Designing a minibinder against cytidylate kinase

The starting design is a 65-residue minibinder modelled against cytidylate kinase from Eubacteriales. All structures here are computed, and each reported effect rests on a prediction of interface quality, not a measurement.

Target: MIITVGRECGSGGHAIGEALAAHYGIRCYDRHILVSEAKAKGMYDELENFFSEKPMDSLLYSIAINNMEKRNATVLKQFHELITENSFVLIGRCGNYIYKNDEDVTTLFIHSDMDSKIERTMHKQNMDRIKAKELIEYVDSKREAFHKRYTDETWGDARNYQLTVNSSVLGVEQTAEQIIAFIDKKHR

Starting binder: NSSDSNRPLTPLFLDMQRHPVIRDLQVRFLREVRGVTGTDAELNAIVDGFTYDDSDEFIDEYGLF

Predicted complex (target, then binder):
């Protein structure tokens, strides 16, 4: 059972992913855990650009321009080998694309109304409404660019996910319950 | 060589330092997580000197990506 969770900043998508992982008794992978695992397995230097957008050396960049798509595909294959468990939740990291051909995968994208994202971010980060909105826009712009770079797909496009859901309608907890019902019906 | 703290800042890490709201969070990270005391000017000077590891730890603390 693989569950991938794409998400907008402030949507509660990470909390939903953790709730799904807890419900099924499986591990929830986020950036922090993935970086730790990559370092432990001696794979971090190969995946550093995927985690932190490390620039290539100027000489290597000039040689590799014509092979950019192959390099990105190689990075995604190396990332697919990082997680050796058969069942997990993966937060972000182009998970919907990386695992789209795997058996028993559920690909999710969590979004919310801008006002709901702002209020959640204001509370979580203890900042005013204007700053919270600017943070959301910045983070989601970077997530969009990252996804496009590695997959050539539009981040958050409903066509690229099995389920897209607005978490502001029911809130984080009840949205997670509806996703569980969807997953359970798929496995019947 | 997994302990090289002198790794160059990435384009993402540099861009974060230039964004006003991210900069405010980095100053807060110094005060609230690392317990650094000082004026805003003094803490901003410390953020200007962030290493790769400082920027990486900051991202994880605030769950930004």
């Amino acid at each position: 059972m693989i569950i991938t969770v794409g998400r907008e900043c402030g949507s509660g998508g990470h909390a939903i992913g953790e709730a799904l992982a807890a419900h099924y008794g499986i591990r929830c992978y986020d950036r922090h855990i993935l970086v730790s695992e990559a370092k432990a397995k001696g794979m971090y230097d190969e995946l550093e650009n995927f985690f932190s957008e490390k620039p290539m050396d100027s000489l290597l960049y000039s040689i590799a321009i014509n092979n950019m798509e192959k390099r990105n595909a190689t990075v995604l294959k190396q990332f697919h080998e990082l997680i050796t468990e058969n069942s997990f939740v993966l937060i972000g990291r182009c998970g919907n694309y990386i695992y789209k051909n795997d058996e028993d995968v559920t690909t999710l994208f969590i979004h919310s109304d801008m006002d709901s994202k702002i209020e959640r971010t204001m509370h979580k980060q203890n900042m005013d409404r204007i700053k919270a909105k600017e943070l959301i826009e910045y983070v989601d712009s970077k997530r969009e660019a990252f996804h496009k770079r590695y997959t050539d797909e539009t981040w958050g496009d409903a066509r690229n996910y099995q389920l897209t859901v607005n978490s502001s309608v029911l809130g984080v907890e009840q949205t997670a319950e509806q996703i569980i019902a969807f997953i359970d019906k798929k496995h019947r | 060589n997994s302990s090289d703290s002198n790794r160059p800042l990435t384009p993402l890490f540099l861009d974060m330092q230039r964004h006003p709201v991210i900069r405010d969070l980095q100053v807060r990270f110094l005060r609230e997580v690392r317990g650094v005391t000082g004026t805003d000017a003094e803490l901003n000077a410390i953020v200007d000197g962030f290493t790769y590891d400082d920027s990486d730890e900051f991202i994880d603390e605030y769950g930004l990506f």

The binder's first two helices lie along the target's K131 to K142 stretch, with binder D15, M16, H19 and I22 gathered around target Y138. Its fourth helix meets target R31, H32, Y44 and E48, and its tail reaches target V139, K142 and R143. Each trial mutates the incumbent, the best binder so far.

Trial 1. How do D to N at position 56, G to D at 63 and F to L at 65 change predicted binding?

Result: They boost it, and this becomes the incumbent. Binder G63 only grazed target R143; D63 forms a salt bridge with target R7 and hydrogen bonds to H14 and R143. Binder residue 65 leaves target V139 and K142 to rest on R31, its backbone bonding to target R7 and R93. Binder N56 trades a salt bridge with target R31 for a hydrogen bond. An acid plausibly suits this arginine-rich site, though no mutation is isolated.

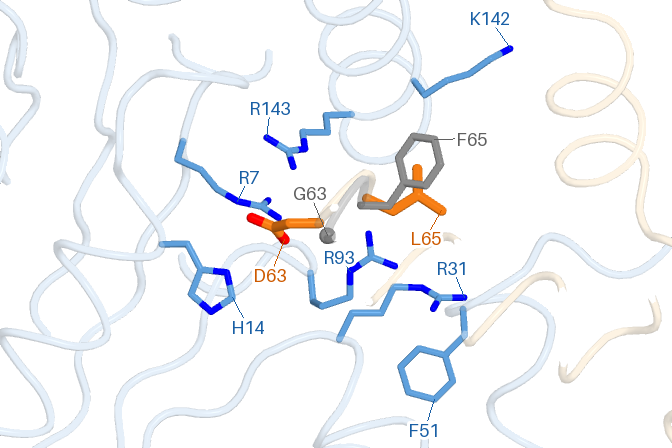
F to L at 65 and G to D at 63, with old side chains gray, new ones orange and target residues, including R7, H14, R31 and R143, blue. The close-ups each come from a single predicted structure, whose polar contacts are dashed; some don't hold up in repeat predictions, and the text doesn't count them.

Trial 2. With I to R at position 22, D to E at 24 and D to Q at 63, is the binder stronger or weaker?

Result: Far weaker in the prediction, with no reliable placement on the target. Binder I22 had packed against target Y138, and D63 had paired with target R7. Charging the first or neutralizing the second could be costly, but no new contacts can be read.

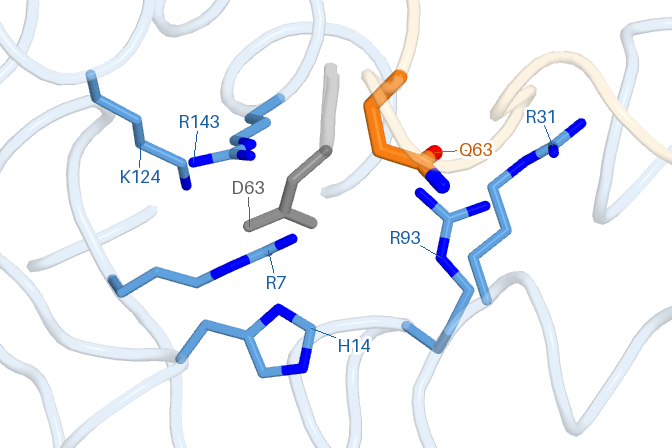
D to Q at 63, overlaid on the earlier pose near target R7, H14 and R143.

Trial 3. Would D to Q at position 4 and L to M at 65 make a better or worse binder?

Result: Neither; predicted binding stays comparable, and the incumbent remains. Binder residue 4 loses only a glancing touch on target K39. Binder M65 drops the backbone bond to target R93 but still holds target R7 and R31, suggesting that another flexible nonpolar side chain fits.

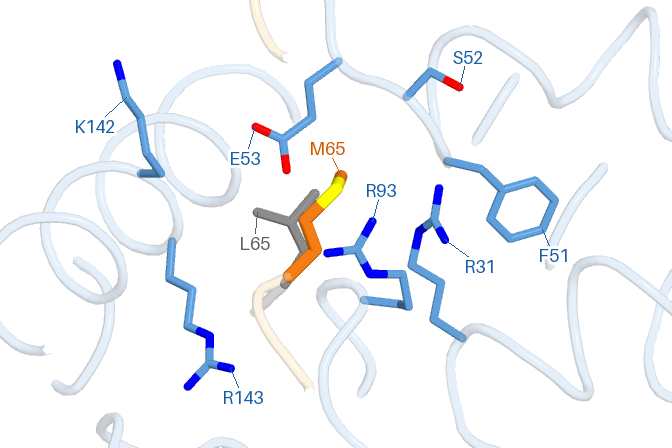
L to M at 65, near target R31, E53 and R93.

Trial 4. If F to H at position 13 and D to E at 24 were made, would binding suffer?

Result: No, it is predicted to improve, and both are kept. Binder residue 13 gives up its contact with target S52. Binder E24 retains the salt bridge to target K131 and, being longer, also packs against it. That may explain the gain, and suggests E24 was not the main problem in trial 2.

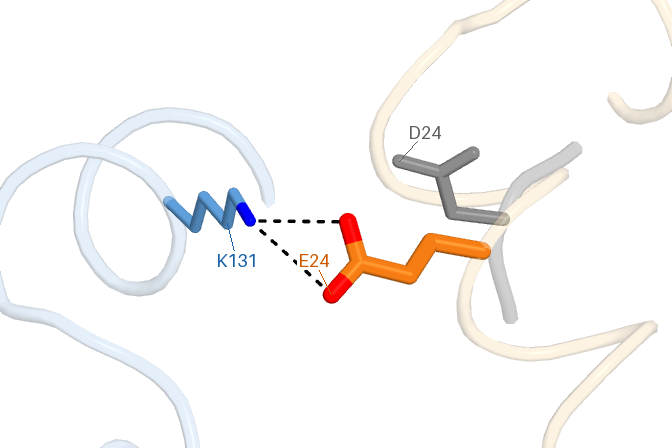
D to E at 24, beside target K131.

Trial 5. What do E to S at position 24 and Y to Q at 62 do to binding?

Result: They are predicted to erode it badly. Binder S24, short and uncharged, lets go of target K131, while Q62 only brushes target Q125, where the tyrosine packed. Binder contacts with target R31, H32 and Y44 also thin out. The lost charge pair is a plausible cause.

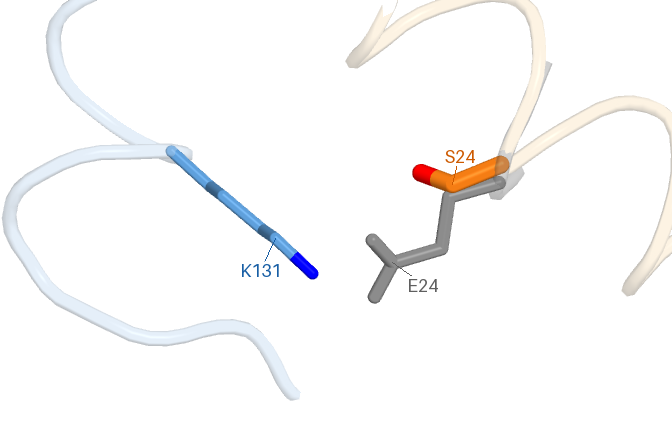
E to S at 24, beside target K131.

Trial 6. Is a variant with R to Q at position 7 and R to T at 28 stronger or weaker than the incumbent?

Result: Weaker, as modelled. Binder R7 packed on target Y44 and paired with the acidic D45 and E48; glutamine manages only a hydrogen bond to E48. Binder T28 loses the arginine's bonds to the backbone of target Q125 and N126. Charge and reach probably matter.

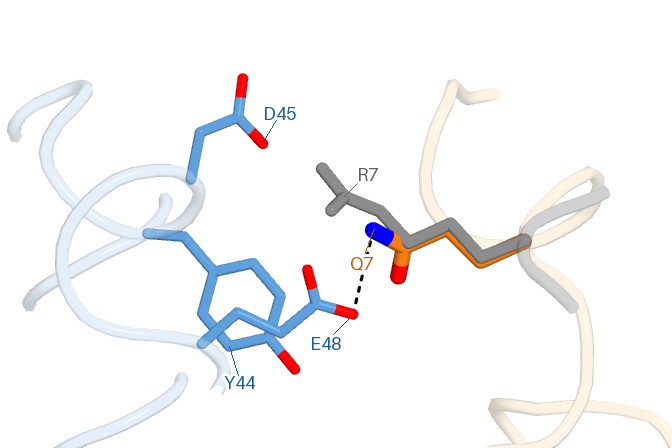
R to Q at 7, facing target Y44, D45 and E48.

Trial 7. Do Y to W at position 52 and D to R at 60 make the binder better or worse?

Result: Much worse, by prediction. Binder W52 packs against target K39 and Y44 but lacks the hydroxyl, and the tyrosine's hydrogen bonds to target Y44 and E48 disappear. Binder R60 still touches target H32, yet brings positive charge where an acid paired with target R31. Either change could hurt.

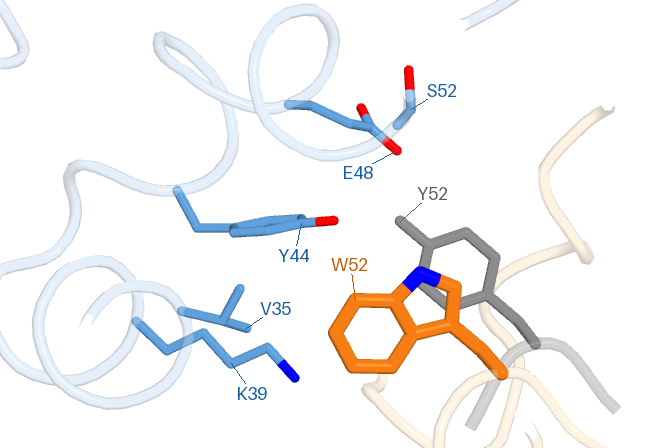
Y to W at 52, among target K39, Y44 and E48.

Trial 8. Would binding suffer from D to N at position 15 and Y to L at 62?

Result: No, it is expected to hold steady, and the incumbent stays. Binder N15 hydrogen bonds to target Y138 and K142, apparently compensating for the lost K142 salt bridge. Binder L62 leaves target Q125 and bonds through its backbone to target R143. Tyrosine thus seems dispensable here, pointing more toward position 24 in trial 5.

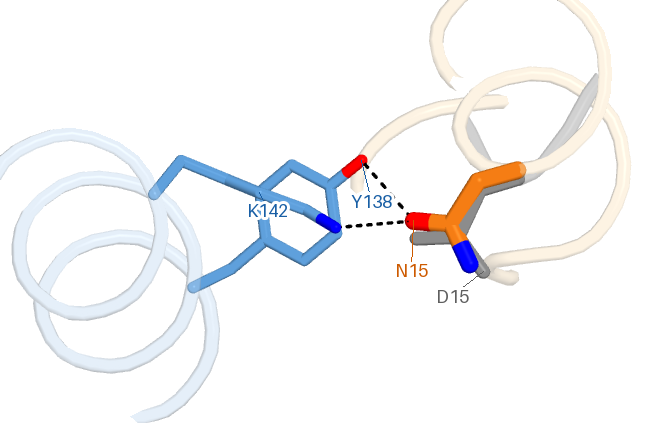
D to N at 15, beside target Y138 and K142.

Trial 9. How is binding changed by D to Y at position 15 and L to F at 64?

Result: Predicted binding falls sharply, and no dependable pose emerges. Binder D15 had bonded to target Y138 and K142, and L64 had rested on target V139. The rings may be too bulky, though contacts cannot confirm this.

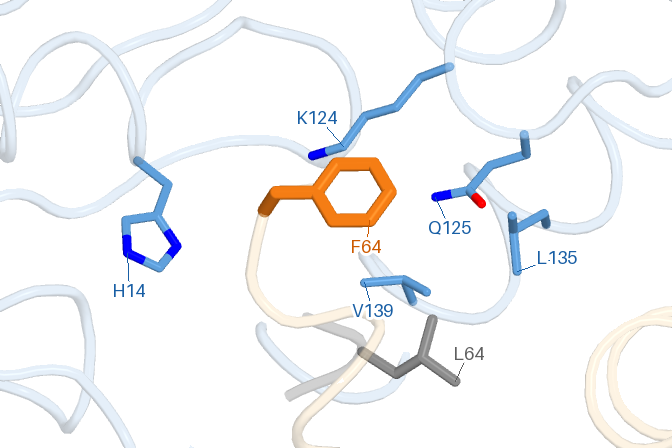
L to F at 64, overlaid on the earlier pose near target H14, L135 and V139.

Trial 10. Is the binder stronger or weaker with H to M at position 13, F to M at 50 and E to H at 61?

Result: Stronger in the model, and these mutations are carried forward. None of these positions touches the target consistently, before or after. Binder D53 gains a salt bridge to target K39, but the contacts do not explain how the mutations help.

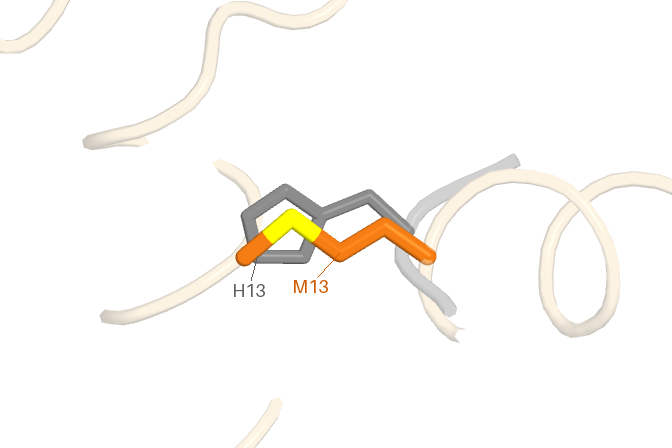
H to M at 13, with no target residue close enough to draw.

Trial 11. Would L to Y at position 64 and L to K at 65 yield a better or worse binder?

Result: A far worse one is predicted, with a shifted pose. Binder Y64 leaves target V139 for H14 and D30. Binder K65 abandons target R7, R31, E53 and R143 for a backbone bond to R120, and binder R7 loses its salt bridges. Extra bulk, or positive charge among arginines, may dislodge the tail.

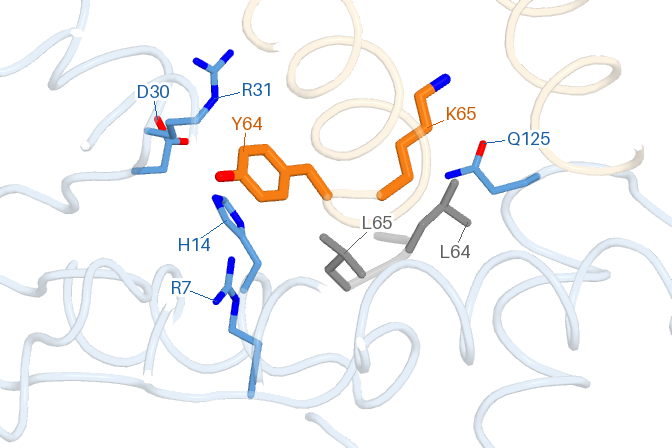
L to Y at 64 and L to K at 65 near target R7, H14, D30 and R31, with the old binder overlaid on the new pose.

Trial 12. If P to S at position 11 and V to I at 21 were made, would binding suffer?

Result: Yes, it is predicted to suffer. Binder S11 loses the proline's contact with target P55. Binder I21 keeps target K131 and E134 but loses M127. Both mutations give up nonpolar packing, a likely reason.

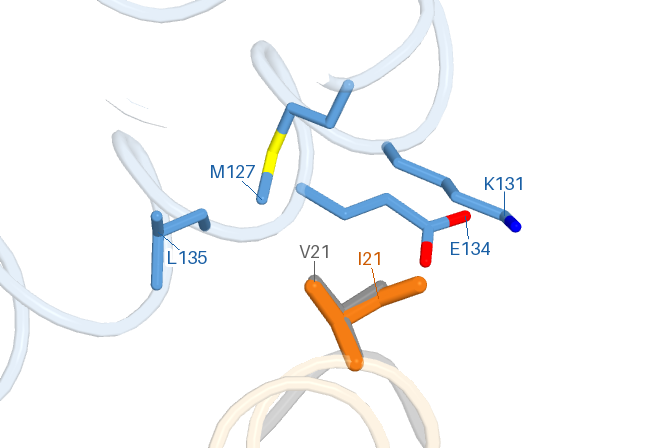
V to I at 21, near target M127, K131 and E134.

Trial 13. What effect do D to Q at position 60 and D to Y at 63 have?

Result: They greatly erode predicted binding. Binder Q60 still meets target H32, and Y63 packs on target H14 and K124, but their salt bridges to target R31 and R7 are gone. As trials 2 and 7 also hint, this basic patch seems to prefer acids.

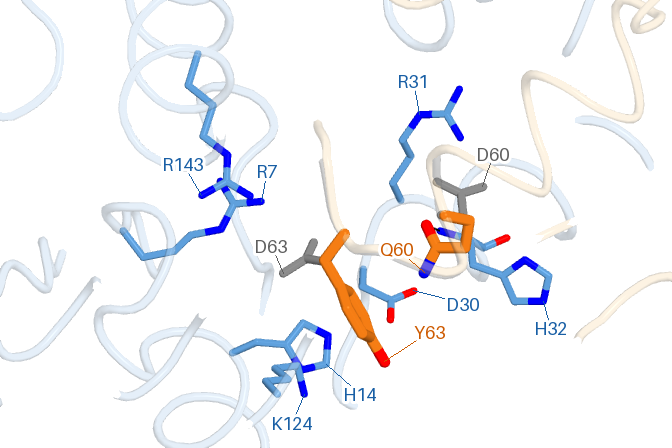
D to Q at 60 and D to Y at 63, near target R7, H14, R31 and H32.

Trial 14. Do D to E at position 4, V to R at 21 and L to S at 65 strengthen or weaken the binder?

Result: They weaken it greatly in the prediction. Binder E4 preserves a salt bridge to target K39. Binder R21 pairs with target E134, but loses M127 and sits near the like-charged K131. Binder S65 hydrogen bonds to target E53 and R93 while giving up packing on R31. The new polar contacts apparently cannot replace the nonpolar ones.

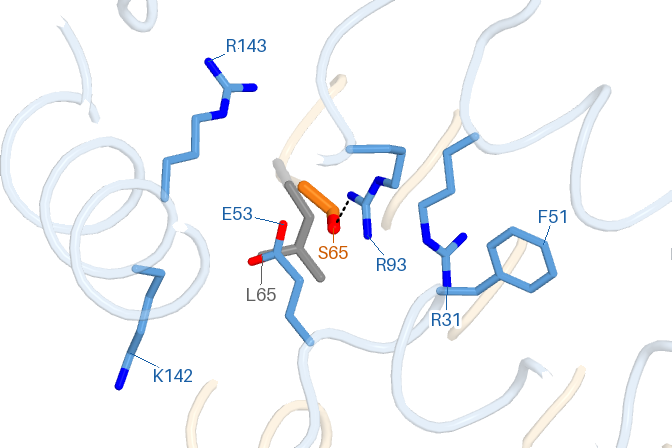
L to S at 65, near target R31, E53 and R93.

Trial 15. Is the binder better or worse after M to L at position 16 and L to Q at 25?

Result: Much worse, as computed. Binder L16 still packs on target Y138. Binder Q25 exchanges the nonpolar target M127 and L135 for a hydrogen bond to Q125, making it the likelier cause.

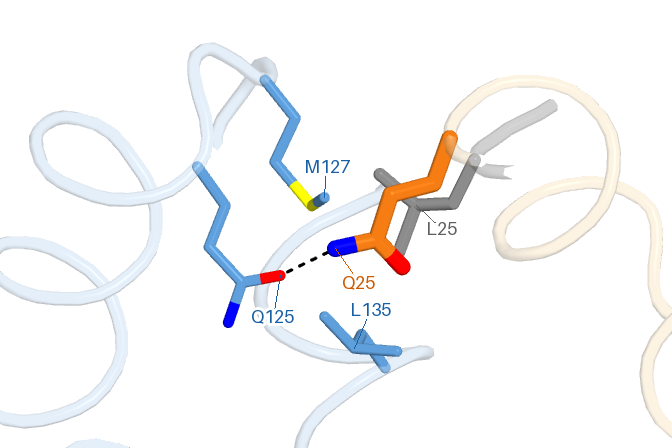
L to Q at 25, near target Q125, M127 and L135.

The best design comes from trial 10, with a confidently modelled interface and far better predicted binding than the start. It carries M13, E24, M50, N56, H61, D63 and L65.

Final binder: NSSDSNRPLTPLMLDMQRHPVIRELQVRFLREVRGVTGTDAELNAIVDGMTYDDSNEFIDHYDLL

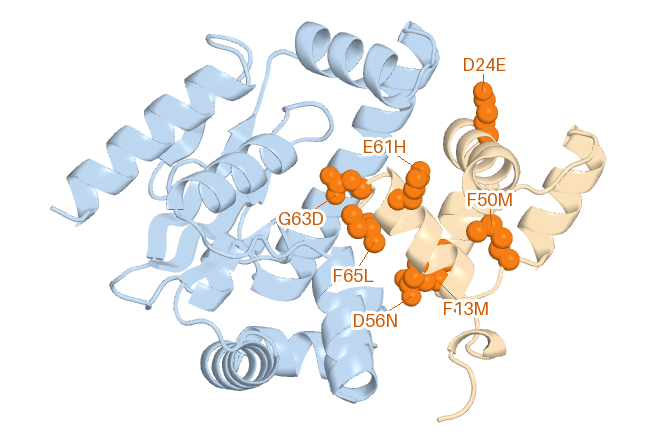
The final complex, with the target pale blue, the binder pale orange and side chains changed from the start as orange spheres.

The predictions favor complementary charges: binder acids at 24, 60 and 63 facing target K131, R31 and R7, and arginine at 7 facing target D45 and E48. Hydrogen bonding appears best served by tyrosine at binder position 52, arginine at 28, and aspartate or asparagine at 15.

They also favor nonpolar binder residues: P11 on target P55, V21 and L25 on target M127, M16 and I22 on target Y138, L64 on target V139, and leucine or methionine at 65 on target R31. They argue against removing the acids at 24, 60 or 63, putting rings at 15 or 64, and making 21, 22, 25 or 65 polar or charged. Because mutations came in groups, each single-position preference remains an inference.